A tryptophan on a short helical stretch, next to an aspartate and flanked by loops with hydrophobic side chains, was the landmark of this site on bacterial 7,8-dihydroneopterin aldolase, an enzyme of folate synthesis. The binder was an antibody Fv. All structures and effects here were computed, not measured, each outcome resting on how a predicted interface was rated.

The target: MDIVFIKQLQVDTVIGVYDWEKSILQRLLLDLTLTTDNQRAAATDDIGLTLDYAVIAEKVTALITAQPIELIETVAERVAQMLLTDFATSKVEVTVSKPGAVAQALTVGVHIVRSANDIRPPRRSV

The starting Fv: VH: QVQLQESGPGLVKPSETLSLTCTVSGFLLGNYGWHWVRQAPGKGLEWLGVIVPNGTPYYNTPFTSRLTISVDTSKNQFSLKLSSVTAADTAVYYCARDPETGFGHWGQGTLVTVSS VL: EIVLTQSPDFQSVTPKEKVTITCRASQSVSTNLHWYQQKPDQSPKLLIKHASTLESGIPSRFSGSGSGTDFTLTINSLEAEDAATYYCQQTKYPPRTFGQGTKLEIK

Predicted starting complex, target first:
């Protein structure tokens, strides 16, 4: 299984639960891995048959910055769902890091793995 | 209750540094974002910046090169320095708390005049 | 930066009348808009938070409405003590910005 990946995608956004976090932009760093089959694109040198990482980065950034979000878990989940919905991928890995959130740590973050198991929409989640 | 009080010189010469301190009582400084806002005579309110609990300041874009906000947790104070001042920096300076729901806690304000 | 434009800049008003002040944002701020009253030589005082929620201790003649880009502060029966300058402020996106102010005077 081939992958397309983006490492350390920088997104400056309003993130966090505390009142003071709502007055500043904070940096999130995302690692994205999308499982795909690149053989057809490589055989014909055709970008239309592979995942376009520039479009991925643009859509992920737009999703995260569209409105304030409180939890980095919510960021990771929404990004994973959008990638599975909007791109030809069967499995995504999303890591969201929030550097400086804990003074004793260089960064903290979440890592999730999501797969397309069927087309039915998730119950009660967005 | 929470009280904020601005202090510092009321007169500053052009090209020098304006320096103010906000003393906070009734609350621990490190649990909130602490803001500076100013108002030129006869003009509107202008947000300058905030210092957040980990001691990191964030500034309004026009002020990023001249403004320093700092904290002294041992005195429960936070401070403003604005370098290279001109007459345009003459204003009443306020300190304030409560960033999400608007500013519900303000100092009384202190006038700083920039004059030769 | 989000620009807030208030209208009118100045209004001379008669007691007991209804007064309406508007604030227009250059882009959507949802309901993260707040209203302040400032009397001469005083600090600003929070009146309305989150577009429509009256701050504790503020008379019920004050009300706020709107969302997105268009917001309104209403004083339903003006009192003499309501002569002041009124500001809107958005808090959805840094930097936090204020409208230019609306001065109300009593005739």
């Amino acid at each position: 299984m081939d992958i397309v990946f983006i490492k350390q995608l920088q997104v400056d956004t309003v993130i966090g639960v505390y009142d003071w976090e709502k007055s500043i932009l904070q940096r999130l760093l995302l690692d994205l891995t999308l499982t795909t089959d690149n053989q057809r694109a490589a055989a014909t040198d055709d970008i239309g048959l592979t995942l376009d990482y520039a479009v991925i980065a643009e859509k992920v950034t737009a999703l995260i910055t569209a409105q304030p979000i409180e939890l980095i878990e919510t960021v990771a989940e929404r990004v994973a769902q959008m990638l599975l919905t909007d791109f030809a991928t069967s499995k995504v890995e999303v890591t969201v890091s929030k550097p400086g959130a804990v003074a004793q740590a260089l960064t903290v973050g979440v890592h999730i793995v999501r797969s397309a198991n069927d087309i039915r929409p998730p119950r009660r989640s967005v | 209750q929470v009280q904020l009080q601005e202090s510092g010189p009321g007169l500053v010469k052009p090209s020098e540094t304006l320096s103010l301190t906000c003393t906070v009582s009734g609350f621990l400084l490190g649990n909130y974002g602490w803001h500076w806002v100013r108002q030129a005579p006869g003009k509107g309110l202008e947000w300058l910046g905030v210092i957040v609990p980990n001691g990191t300041p964030y500034y309004n874009t026009p002020f990023t090169s001249r403004l320093t906000i700092s904290v002294d947790t041992s005195k429960n104070q936070f401070s403003l320095k604005l370098s290279s001042v001109t007459a345009a920096d003459t204003a009443v300076y306020y300190c304030a708390r409560d960033p999400e729901t608007g500013f519900g806690h303000w100092g009384q304000g202190t006038l700083v005049t920039v004059s030769s | 930066e989000i620009v807030l434009t208030q209208s009118p800049d100045f209004q001379s008003v008669t007691p007991k009348e209804k007064v309406t002040i508007t604030c227009r944002a250059s882009q959507s701020v949802s309901t993260n808009l707040h209203w302040y009253q400032q009397k001469p030589d005083q600090s600003p005082k929070l009146l309305i938070k989150h577009a429509s929620t009256l701050e504790s201790g503020i008379p019920s003649r004050f009300s706020g409405s709107g969302s997105g880009t268009d917001f309104t502060l209403t004083i339903n029966s003006l009192e003499a003590e309501d002569a002041a300058t009124y500001y809107c402020q958005q808090t959805k996106y840094p930097p936090r910005t204020f409208g230019q102010g609306t001065k109300l005077e009593i005739k």

Antibody residues are marked VH or VL and numbered sequentially along each chain; unmarked residues are the target's. Each mutant was built on and compared with the reference, the best design up to that point.

The first mutation was VL Pro94Tyr, in CDR-L3. The starting Fv could not be placed reliably on the target, so the proline had no assignable contacts. The mutant was predicted to bind more weakly. Its placement was also uncertain, leaving the cause open.

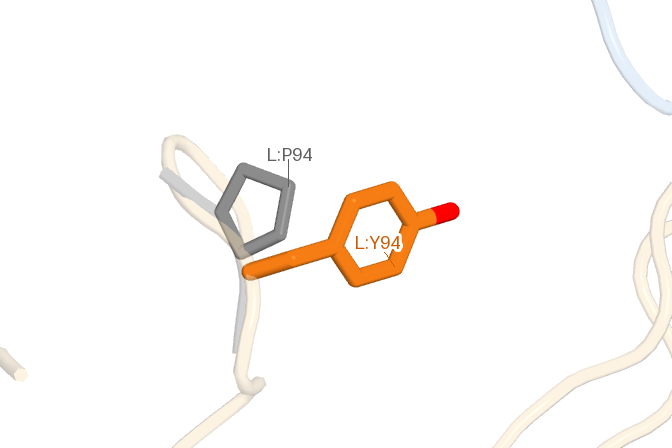
VL Pro94Tyr with the reference overlaid on the mutant's pose, old side chain gray and new orange; target residues, blue in close-ups, were too distant to draw. Dashes in these pictures mark polar contacts in a single prediction; a bond that most other predictions lack is treated as absent in the text.

VH Pro53Ala replaced a CDR-H2 proline whose partners were likewise unknown. It was predicted to impair binding. No dependable pose emerged, though losing the ring may have loosened the loop.

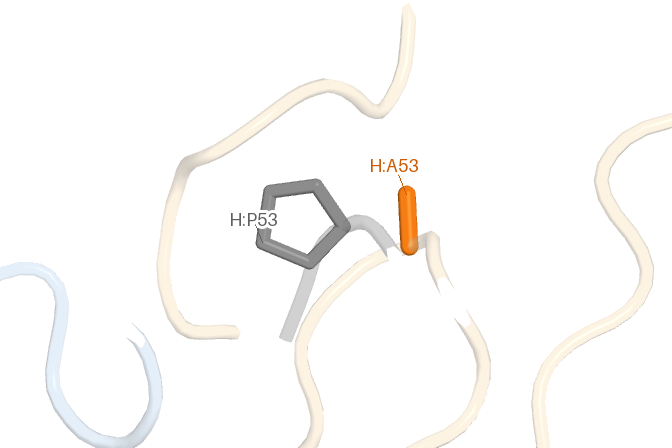
VH Pro53Ala with the reference overlaid on the mutant's pose and no target residue in range.

Next door, VH Asn54Tyr exchanged a small amide, also without defined contacts, for an aromatic ring. The prediction was a less stable complex, again too uncertain in geometry to explain.

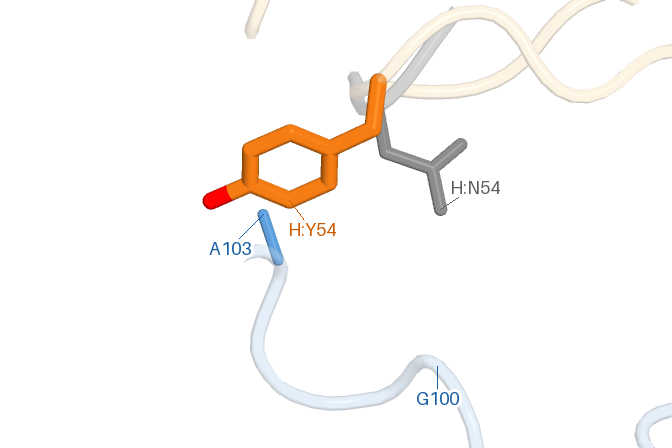
VH Asn54Tyr with target Gly100 and Ala103.

VH Asp98His and VH Glu100Lys together removed two acids from CDR-H3, neither with a known partner. The pair was predicted to weaken binding. The pose stayed unresolved and the two effects could not be separated, and the starting Fv remained the reference.

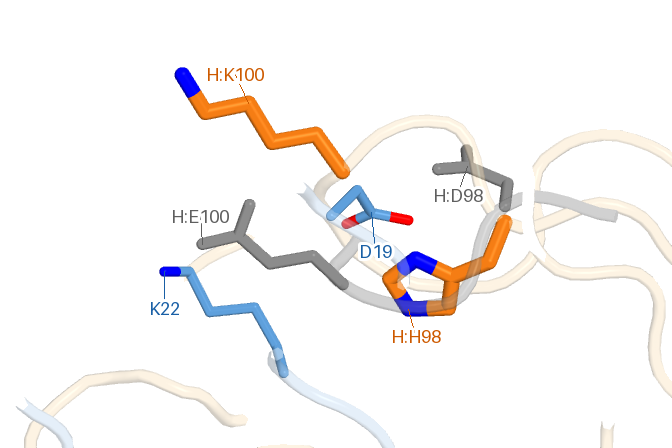
VH Asp98His and VH Glu100Lys with target Asp19 and Lys22.

VL Lys92Arg swapped one basic residue for another in CDR-L3, where the lysine's contacts were undefined. This mutant was predicted to bind more tightly and became the reference. The Fv now took a credible pose, with the arginine against Pro68. Since the charge was unchanged, the flat guanidinium group probably offered the proline ring a better surface than lysine could.

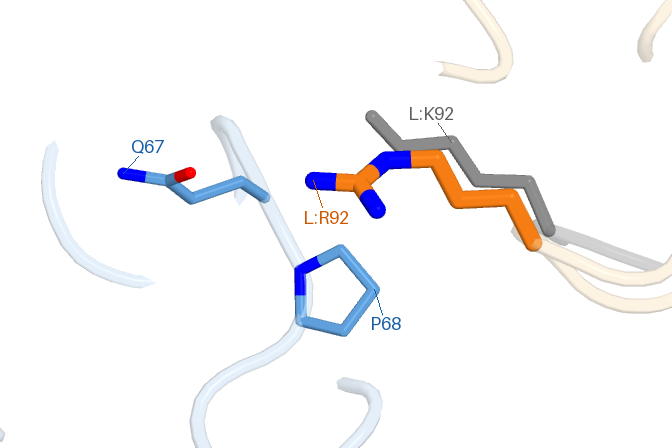
VL Lys92Arg with target Gln67 and Pro68.

VL Thr91Gln lengthened a CDR-L3 side chain that had only grazed Lys22. Predicted binding was essentially unchanged, and the threonine stayed. The glutamine hydrogen-bonded to the Asp19 backbone, and VH Glu100 no longer sat near the like charge of Asp19, but VH Asp98 lost its hydrogen bond to Ser23. Gains and losses may have cancelled.

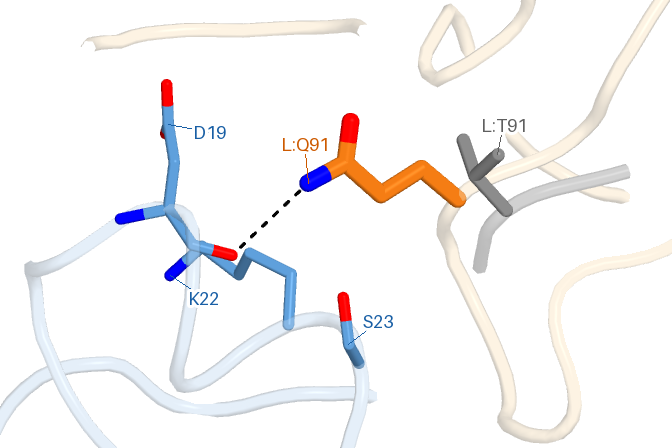
VL Thr91Gln with target Asp19, Lys22 and Ser23.

Farther along CDR-L3, VL Arg96Leu removed an arginine that hydrogen-bonded to Ser23. The complex was predicted to be about as stable as before, and the mutation was not kept. Leucine rested against Ser23, so packing apparently made up for the polar contact in this background.

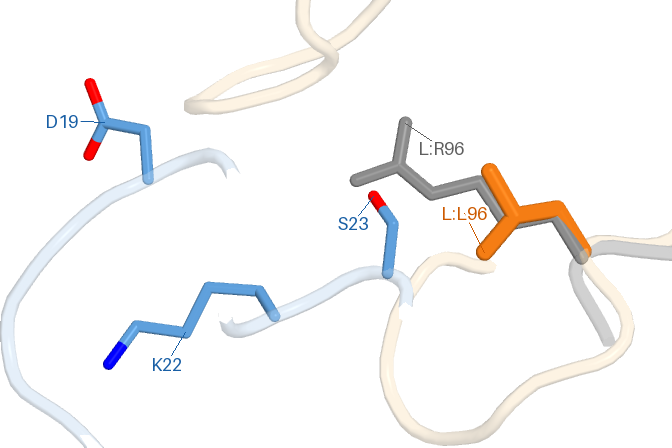
VL Arg96Leu with target Asp19, Lys22 and Ser23.

VH Pro53Leu altered the CDR-H2 proline, which in the current reference lay against Trp20. It was predicted to destabilize the complex severely, and the Fv could no longer be placed with confidence. With both the smaller alanine and the larger leucine disfavored, proline's compact ring and backbone restraint seemed to be what suited this spot beside the indole.

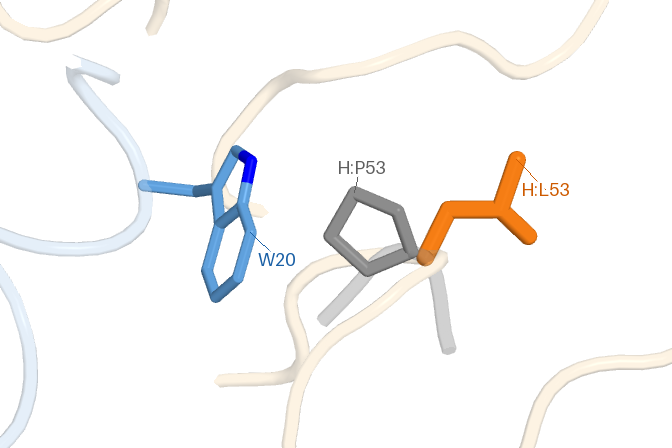
VH Pro53Leu overlaid on the reference pose, with target Trp20.

VL Thr91Ala trimmed the threonine that brushed Lys22. Binding was predicted to improve, and the alanine was carried forward. It too scarcely reached Lys22, but VH Thr101 now packed against that lysine, and VH Glu100 was no longer close to Asp19. The benefit looked indirect: a small residue may have let CDR-H3 settle without sacrificing the hydrogen bond lost with glutamine.

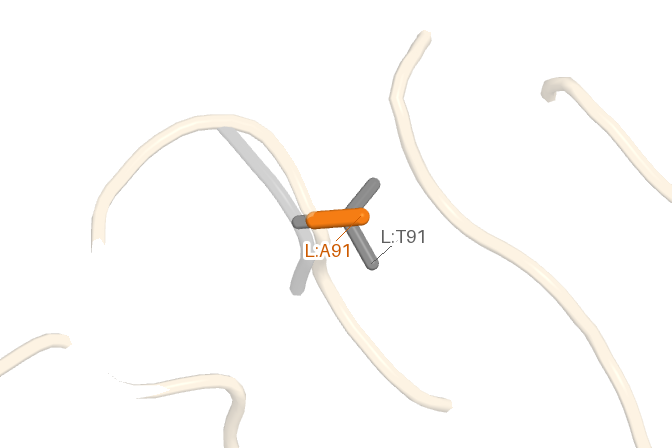
VL Thr91Ala, with no target residue near enough to draw.

VH Tyr32Gly, in CDR-H1, came together with VL Arg96Ser. The tyrosine had made glancing contact with Trp20, while the arginine hydrogen-bonded to Ser23. The double mutant was predicted to bind more tightly and took over as the reference. Glycine and serine only skimmed those same partners, but the surroundings changed. VH Trp47 packed against Ser23 and VH Asn54 hydrogen-bonded to the backbone of target Gly100, while VH Asp98 came near the like-charged Asp19. VH Val52 lost Ile24, and VH Thr101 lost Lys22. Removing bulk may have let the Fv reseat, though this comparison alone could credit neither mutation.

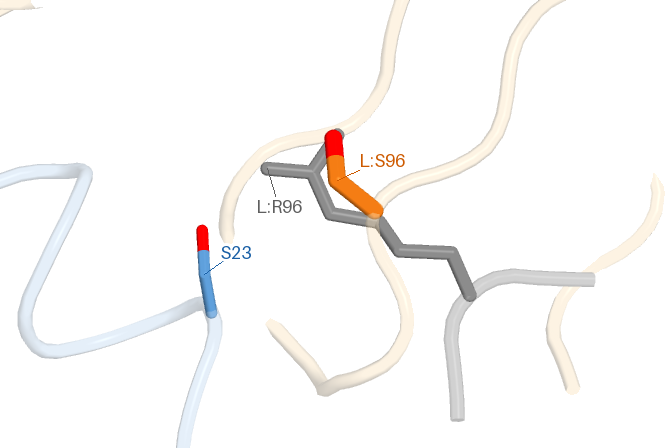
VL Arg96Ser, one of the paired mutations, with target Ser23.

VL His50Arg, in CDR-L2, was paired with VL Pro94Glu. The histidine had hardly reached Asp19, whereas the proline nestled among Val14, Ser23, Ile24 and Leu25. Together they were predicted to impair binding and were dropped. The pose shifted, with the arginine forming a salt bridge to Glu70 and a hydrogen bond to the Val17 backbone. The glutamate lay against Lys22 and Ser23, hydrogen-bonding to the latter. Although other contacts formed, VH Trp47, VH Asn54 and VH Tyr58 lost theirs with Ser23, Gly100 and Ile24. The new polar bonds apparently did not repay the lost packing, but neither mutation could be blamed alone.

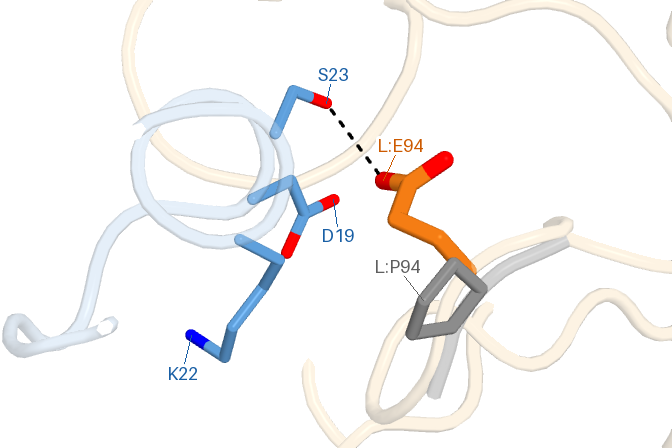
VL Pro94Glu with target Asp19, Lys22 and Ser23, the reference overlaid on the mutant's pose.

VL Arg92Tyr put an aromatic ring in place of the arginine on Pro68. Predicted affinity hardly moved, so arginine was retained. Tyrosine also covered Pro68, while VL Asn32 gained packing with Lys22, and VL Tyr93 with Val14 and Leu25, to no net advantage. A flat face seemed to matter more here than a positive charge.

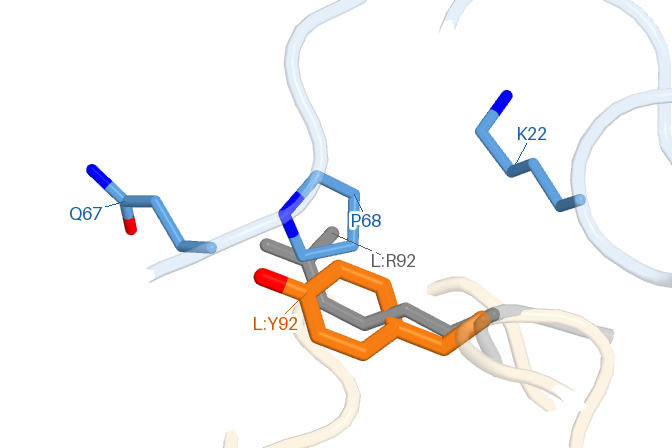
VL Arg92Tyr with target Lys22, Gln67 and Pro68.

VL Ser96Arg returned arginine to a position where serine made only marginal contact with Ser23. It was predicted to stabilize the complex and was kept. Although VH Trp47 left Ser23, the arginine regained its hydrogen bond there and now also packed against Asp19 and formed a salt bridge with it, plausibly easing the repulsion between Asp19 and VH Asp98. This new reference differed from the VL Thr91Ala mutant only by VH Tyr32Gly, which traced the earlier pair's gain to the glycine.

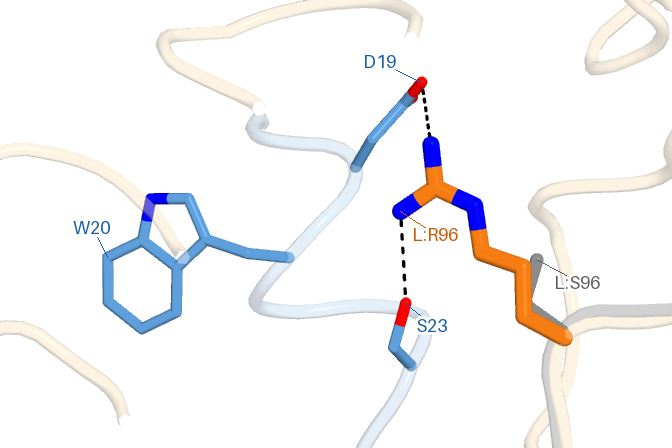
VL Ser96Arg with target Asp19, Trp20 and Ser23.

VL Pro94Ile placed a branched hydrophobic residue where proline contacted Val14, Ser23, Ile24 and Leu25. The mutant was predicted to bind far more weakly and had no trustworthy pose. Hydrophobicity was evidently not enough. As the tyrosine and glutamate mutants had also fared poorly, proline probably both shaped CDR-L3 and fitted the patch.

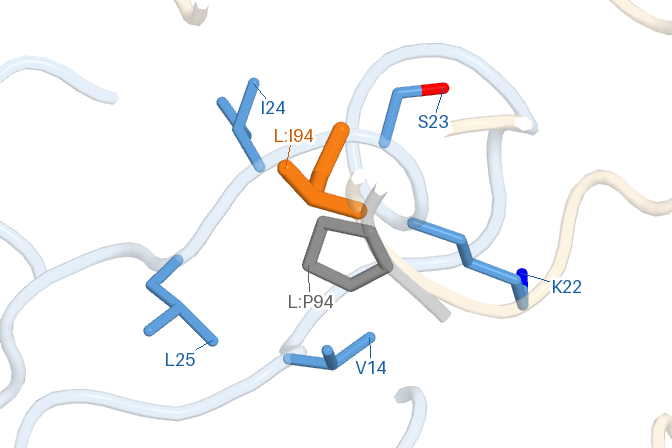
VL Pro94Ile overlaid on the reference pose, with target Val14, Lys22, Ser23, Ile24 and Leu25.

VL Arg92Lys exchanged the arginine resting on Pro68 for the starting residue. This was predicted to impair binding, and the reference stood. Lysine still reached Pro68, so the mere presence of a contact did not explain the difference; the result again suggested a preference for a planar group.

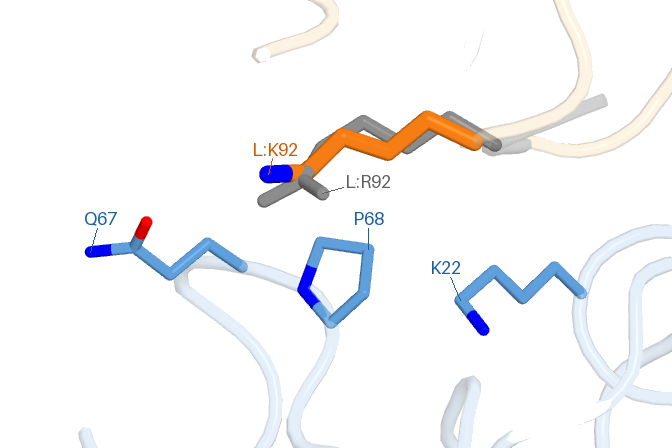
VL Arg92Lys with target Lys22, Gln67 and Pro68.

VH Tyr58Arg replaced a CDR-H2 ring that leaned on Ile24. A large loss of complex stability was predicted. Arginine lay against Ser23 and Ile24, and the VH Pro99 backbone gained a hydrogen bond to Trp20, but VH Pro53 came off Trp20, VL Arg92 off Pro68, and VL Pro94 off Val14. A flexible, charged side chain on a hydrophobic residue seemed to have disturbed the seating of both chains.

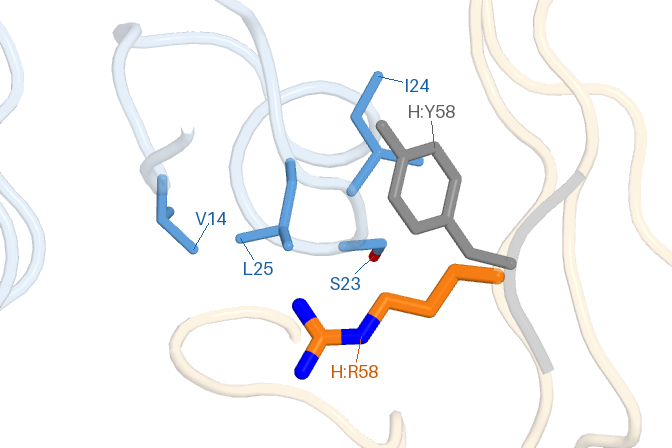
VH Tyr58Arg with target Val14, Ser23, Ile24 and Leu25, the reference overlaid on the mutant's pose.

The best design of the series therefore carried VH Tyr32Gly, VL Thr91Ala and VL Lys92Arg. It was predicted to bind far more tightly than the starting Fv, although its interface was modelled with only moderate confidence.

Its sequence: VH: QVQLQESGPGLVKPSETLSLTCTVSGFLLGNGGWHWVRQAPGKGLEWLGVIVPNGTPYYNTPFTSRLTISVDTSKNQFSLKLSSVTAADTAVYYCARDPETGFGHWGQGTLVTVSS VL: EIVLTQSPDFQSVTPKEKVTITCRASQSVSTNLHWYQQKPDQSPKLLIKHASTLESGIPSRFSGSGSGTDFTLTINSLEAEDAATYYCQQARYPPRTFGQGTKLEIK

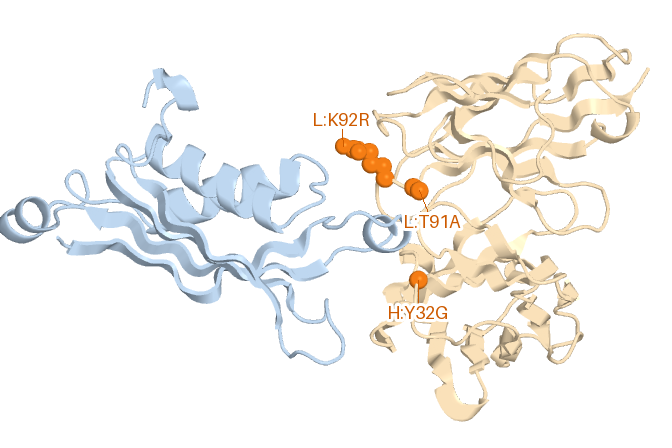
The whole final complex, target pale blue and Fv pale orange, with side chains that differ from the start as orange spheres.

Overall, the predictions favored a binder that surrounded Asp19 with polar partners: a salt bridge from VL Arg96, which also bonded to Ser23, and hydrogen bonds from VL His34 and the backbones of VH Glu100 and VH Gly102. Leucine had matched that arginine before the salt bridge appeared, so its value may depend on context. On the nonpolar surfaces they favored rings and flat groups: VH Pro53 on Trp20, VH Tyr58 on Ile24, VL Pro94 across Val14, Ile24 and Leu25, and arginine or tyrosine at VL position 92 on Pro68. VH Val52 spanned Trp20 and Ile24, and the amide of VH Asn54 reached the backbone of target Gly100. Small residues were preferred at VH position 32 and VL position 91. The predictions argued against replacing either proline, putting arginine at VH position 58 or lysine at VL position 92, swapping both CDR-H3 acids for histidine and lysine, and trading hydrophobic packing for extra charged contacts.